# A minibinder against molybdopterin-guanine dinucleotide biosynthesis protein B

The target was molybdopterin-guanine dinucleotide biosynthesis protein B from Clostridioides difficile.

Target sequence: MLLLDSFMKGHNFMYNILSVVSYSGVGKTTLIEGIIKELNKKGYRVGVIKHTCHDFDMDEEGKDTYKHRKSGARKVCIISDKRVAYIEELKEKNPLYKMIQLYEDMDLIIIEGYKNYRFKRLEVTRKGKYEDILY

Starting binder: SPYYIVIYLDEKMDIKVIVKILEIILMSPSPDKFDVEELKKFKKLAEENGIKLEIKDDDDDDDDDD

All structures here were predicted, and every outcome reflects a computed score with no experiment behind it.

## The first strand

The first mutant had leucine in place of the binder's Ile5 and isoleucine in place of Met13. Ile5 had lain against the target's Leu122 and made backbone hydrogen bonds with Arg121 and Glu123, while Met13 had no steady contact. The pair was superior by the score and became the current lead. Leu5 kept the backbone bonds but left Leu122, and Ile13 found no steady partner. Binder residues 8 to 10 gained contacts with the target's Arg126, which may have helped, though neither swap could be credited alone.

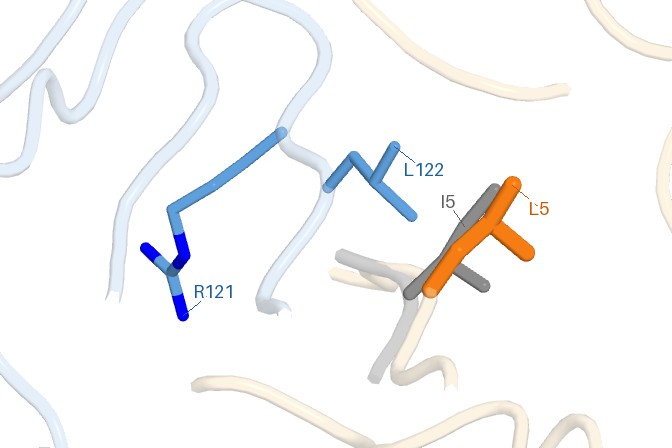
Leucine in place of Ile5 near the target's Arg121 and Leu122, with the old side chain gray, the new one orange and target residues blue. Throughout, dashed lines are the polar contacts of just the one model drawn; some don't hold up in repeat predictions, and the text doesn't count them.

Next came asparagine in place of the binder's Tyr3, which had no steady target contact. This was predicted to be strongly deleterious. Asn3 made no steady contact either, and the binder's Tyr8 lost the target's Arg126 and Lys127. Any effect was probably indirect, perhaps because asparagine suits a strand less well than tyrosine.

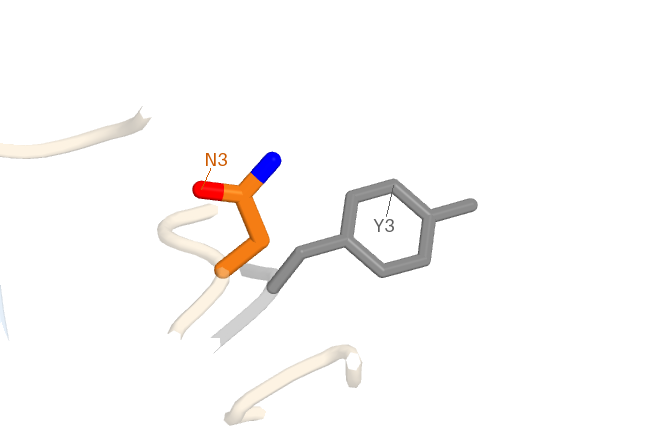
Asparagine in place of Tyr3, with no target residue close enough to draw.

Isoleucine was tried in place of the binder's Tyr8, which rested on the target's Thr125, Arg126 and Lys127. The mutant was far inferior by the score. Ile8 no longer reached Arg126, and the binder's Leu9 and Asp10 lost contacts too. A broad ring may cover this surface better than a short, branched side chain.

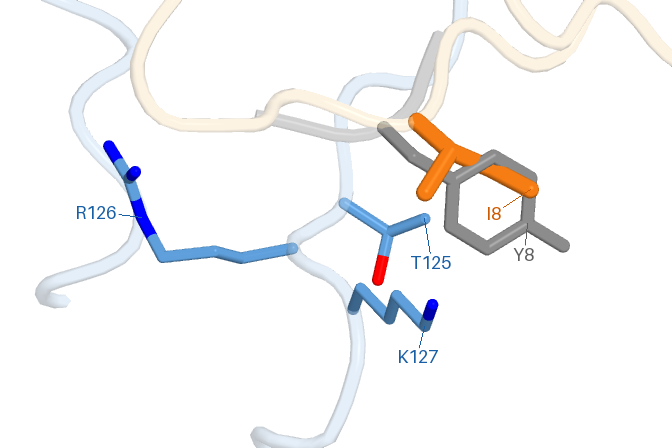
Isoleucine in place of Tyr8, beside the target's Thr125, Arg126 and Lys127.

## The first helix and the loop after it

Methionine went in place of the binder's Leu26, which touched the target's Asn16, Tyr44 and Leu108. The swap was predicted to be beneficial and joined the current lead. Met26 kept those neighbours, reached Asp107 and added a backbone hydrogen bond to Asn16. Its longer, flexible chain probably fitted this partly polar site better.

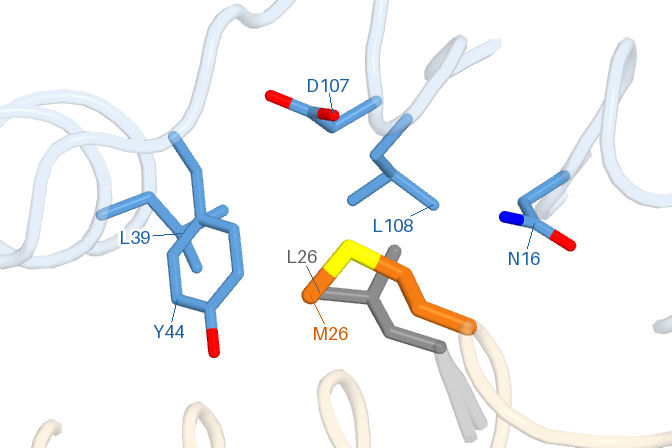
Methionine in place of Leu26, among the target's Asn16, Leu39, Tyr44, Asp107 and Leu108.

Another mutant combined isoleucine in place of the binder's Leu22 with leucine in place of Asp32. Leu22 had leaned on the target's Ile35, and Asp32 had only grazed Arg118, Phe119 and Lys120. By the score, it was inferior to the current lead. Ile22 added the target's Leu18 and Leu108, and Leu32 met its Leu4. However, the binder shifted and lost contacts with the target's Gly27, Val124 and Arg126, which may have outweighed those gains.

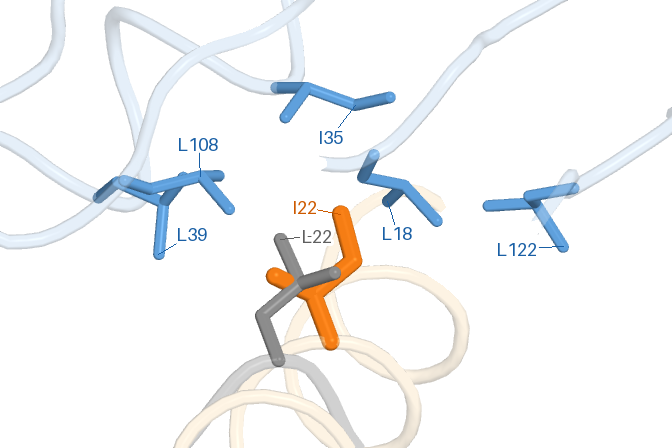
Isoleucine in place of Leu22, among the target's Leu18, Ile35, Leu39, Leu108 and Leu122.

## The strand and its supporting loops

Proline in place of the binder's Asp10 came with alanine in place of Asp58. Asp10 had touched the target's Arg126 and hydrogen-bonded to the Lys127 backbone, while Asp58 formed a salt bridge with Arg121. The prediction was strongly deleterious. Pro10 made only a backbone bond to Arg126, and Ala58 had no steady partner. Removing two acids beside basic target residues was a plausible cause, as was proline's rigidity.

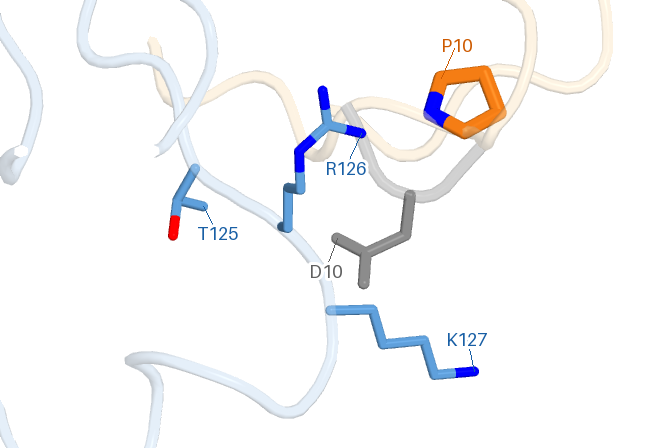
Proline in place of Asp10, near the target's Thr125, Arg126 and Lys127.

Asparagine in place of the binder's Tyr3, still without a steady contact, was tried again now that Met26 was present. It proved inferior by the score. This time Asn3 hydrogen-bonded to the target's backbone at Phe119 and Arg121, but the binder's Ile7 lost Val124, and Leu9 lost Val26 and Gly27. The new bonds apparently did not make up for looser packing further along.

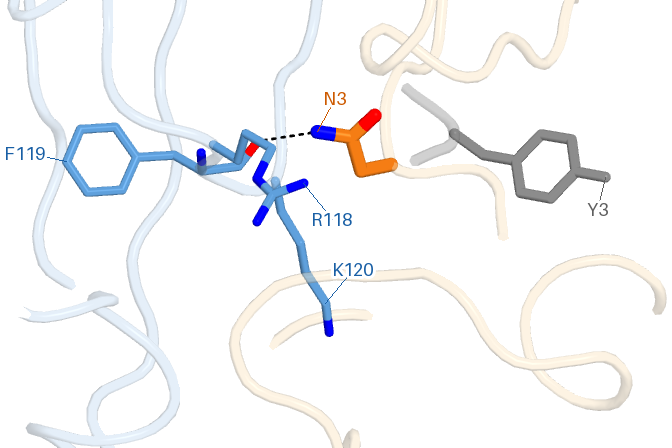
Asparagine in place of Tyr3, near the target's Arg118, Phe119 and Lys120.

Arginine in place of the binder's Tyr4, which lay across the target's Arg121 and Glu123, was paired with alanine in place of Asp58, the salt-bridge partner of Arg121. Together they were predicted to be deleterious. Arg4 formed a salt bridge with Glu123, but the one to Arg121 vanished. The exchange may have left too much positive charge around Arg121.

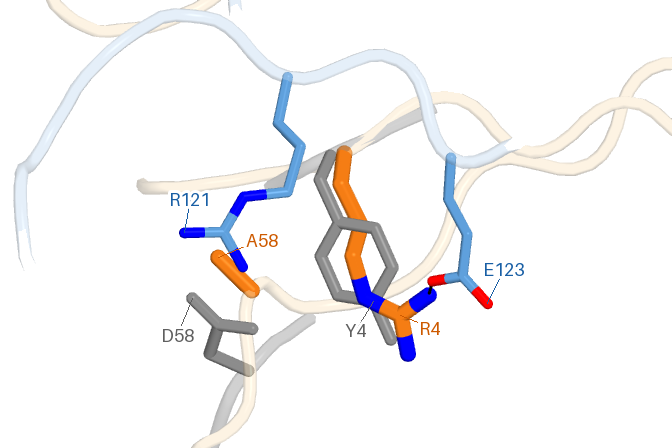
Arginine in place of Tyr4 and alanine in place of Asp58, beside the target's Arg121 and Glu123.

A triple mutant carried arginine in place of the binder's Tyr4, valine in place of Ile7 and phenylalanine in place of Leu9. On the target, Tyr4 had covered Arg121 and Glu123, Ile7 had touched Leu122 and Val124, and Leu9 had met Val26, Gly27, Val124 and Arg126. The score placed it as inferior. In a shifted pose, Arg4 paired with Glu123 but sat near the like-charged Arg121, Val7 retained only backbone bonds, and Phe9 packed against Val124 alone. Any of these could have contributed.

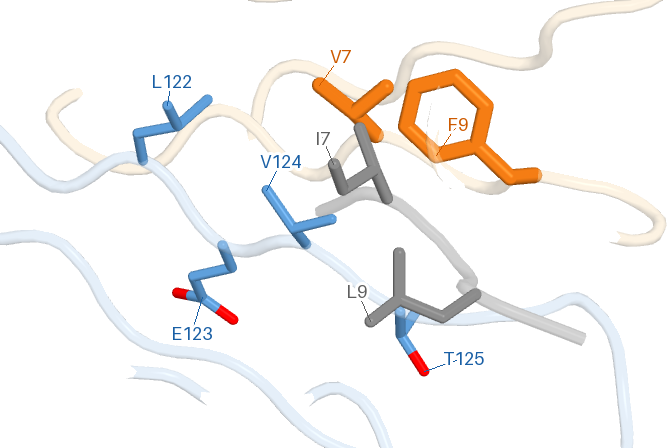
Phenylalanine in place of Leu9 and valine in place of Ile7, with the old binder laid onto the new pose, near the target's Leu122, Glu123, Val124 and Thr125.

Phenylalanine in place of the binder's Leu9 was then tested alone, at that same site among the target's Val26, Gly27, Val124 and Arg126. It was predicted to be highly deleterious. Phe9 kept most of these neighbours, but the binder moved, Ile7 left the target's Val124, and Asp10 lost its bond to the Lys127 backbone. The ring was probably too bulky, although the contacts did not explain why the triple mutant had suffered less.

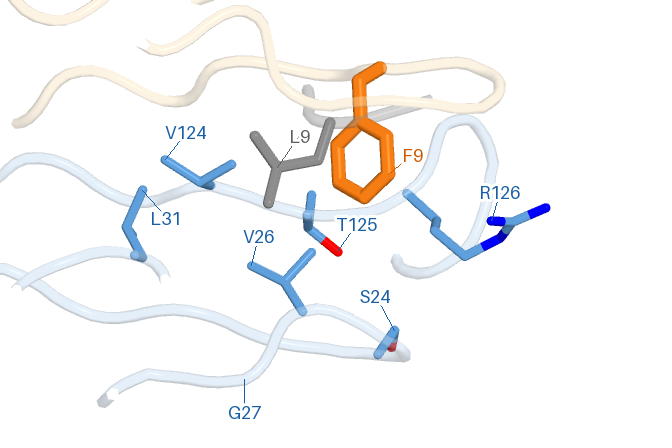
Phenylalanine in place of Leu9, among the target's Ser24, Val26, Gly27, Leu31, Val124, Thr125 and Arg126.

## Across the helix, strand and loops

Tyrosine was put in place of the binder's Glu23, which made a salt bridge with the target's Lys42 and a hydrogen bond with Tyr44. The result was far inferior by the score. Tyr23 merely rested against Tyr44, suggesting that ring packing could not replace a carboxylate serving both partners.

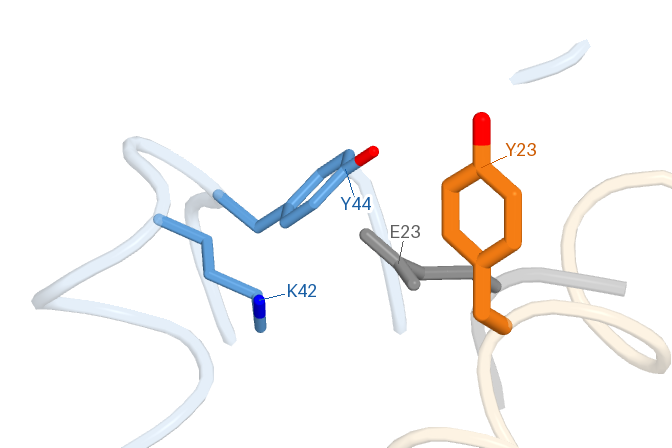
Tyrosine in place of Glu23, beside the target's Lys42 and Tyr44.

The next swap was lysine in place of the binder's Ile7, which sat against the target's Leu122 and Val124. Its predicted effect was strongly deleterious. Lys7 preserved the backbone bonds to Glu123 and Thr125 but lost both hydrophobic contacts, and the pose shifted. A charged side chain likely suited this nonpolar patch poorly.

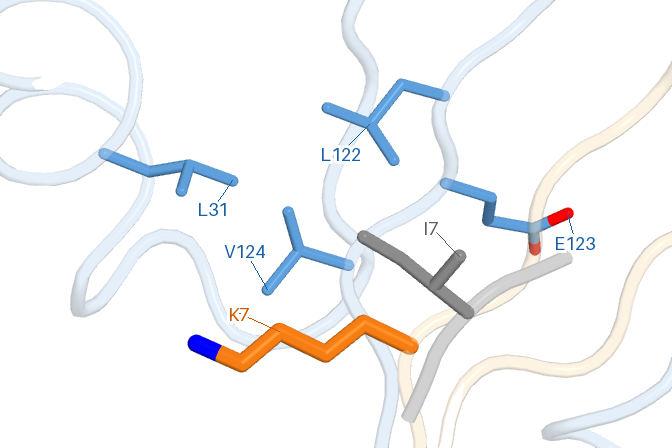
Lysine in place of Ile7, near the target's Leu31, Leu122, Glu123 and Val124.

Isoleucine in place of the binder's Leu22 and leucine in place of Asp32 returned, now with tyrosine in place of Phe34. On the target, Leu22 had touched Ile35, Asp32 had brushed residues 118 to 120, and Phe34 had lain on Lys120. This mutant was superior by the score and became the current lead. Ile22 met the target's Leu18, Ile35, Leu39 and Leu108, while Leu32 touched Met8 and Phe119 and made a backbone bond with Lys120. Tyr34 hydrogen-bonded to the target's Arg121 backbone. Since the other two swaps had been inferior without it, its hydroxyl probably anchored the loop, though it was never tested alone.

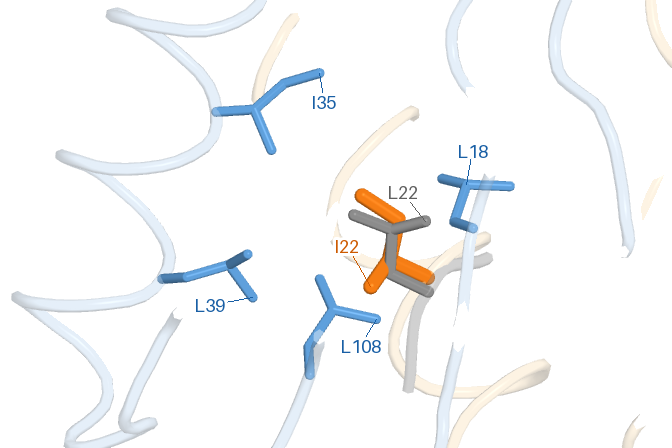
Isoleucine in place of Leu22, against the target's Leu18, Ile35, Leu39 and Leu108.

Valine in place of the binder's Ile13, tyrosine in place of Leu32 and tryptophan in place of Asp58 came together. Ile13 had skimmed the target's Leu31, Leu32 had engaged Met8, Phe119 and Lys120, and Asp58 had paired with Arg121. The set was predicted to be strongly deleterious. Val13 had no steady contact, Tyr32 turned toward the target's Leu4 and Asp5, and Trp58 lay on Arg118 and Arg121. Losing the Lys120 backbone bond and the salt bridge may have cost more than the rings supplied.

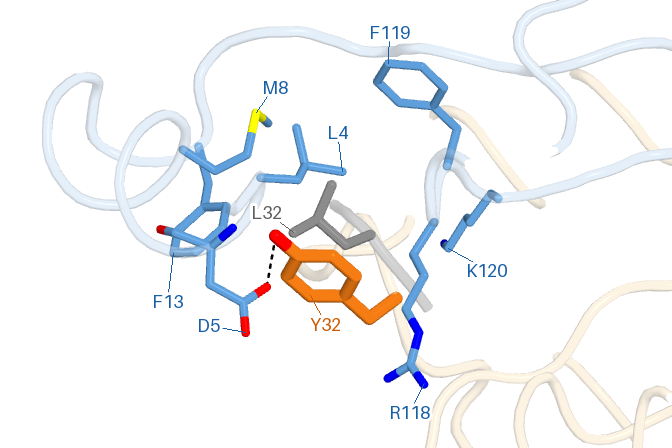
Tyrosine in place of Leu32, among the target's Leu4, Asp5, Met8, Phe13, Arg118, Phe119 and Lys120.

Glutamine went in place of each of the binder's Tyr4, Tyr8 and Ile25. Tyr4 had covered the target's Arg121 and Glu123, Tyr8 had spanned residues 125 to 127, and Ile25 had lightly touched Asn16, Leu18 and Lys120. By the score, this mutant was far inferior. The pose changed, with Gln4 moving to the target's Arg118, Gln8 making little contact and Gln25 bonding to the Ile17 backbone. Removing both rings plausibly loosened the strand.

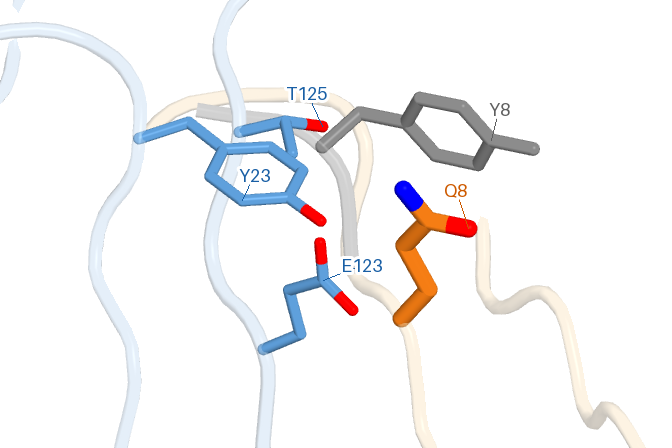
Glutamine in place of Tyr8, with the old binder laid onto the new pose, near the target's Tyr23, Glu123 and Thr125.

Tryptophan was tried in place of Asp62, a residue in the binder's acidic tail with no steady target contact. It was predicted to be deleterious. Trp62 found no steady partner either, and the small changes elsewhere offered no clear explanation.

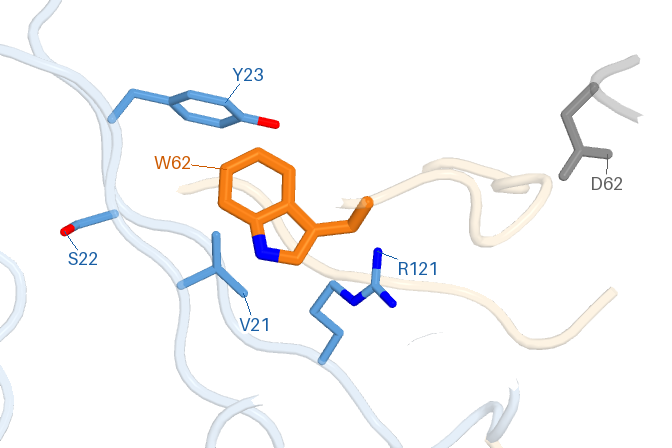
Tryptophan in place of Asp62, with the old binder laid onto the new pose, near the target's Val21, Ser22, Tyr23 and Arg121.

## What the predictions favored

The best design carried Leu5, Ile13, Ile22, Met26, Leu32 and Tyr34. It was far superior to the start by the score, and its interface was predicted with confidence.

Final binder: SPYYLVIYLDEKIDIKVIVKIIEIIMMSPSPLKYDVEELKKFKKLAEENGIKLEIKDDDDDDDDDD

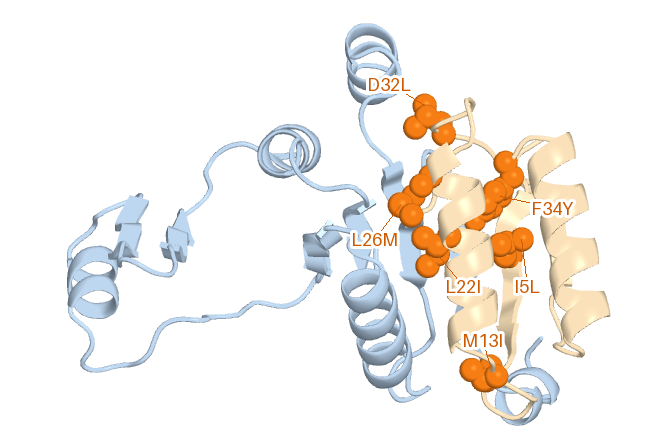
The whole final complex, with the target pale blue, the binder pale orange and side chains that differ from the start as orange spheres.

The predictions favored a binder strand paired through its backbone with target residues 121 to 125. They preferred medium-sized aliphatic side chains at binder positions 7 and 9, facing the target's Leu122, Val124 and Val26, and tyrosine at position 8. Tyr4, Asp10 and Asp58 also appeared worth keeping, though they were changed only in combinations.

On the binder's helix, the predictions favored methionine at 26 and glutamate at 23, the latter facing the target's Lys42 and Tyr44. Ile22, on the hydrophobic patch around the target's Ile35, and Leu32, by its Phe119, were favored when Tyr34 was there to bond with the Arg121 backbone. The swaps to avoid were a positive charge at binder position 7, a bulky ring at 9 or 23, loss of the ring at 8, asparagine at 3 and tryptophan at 62.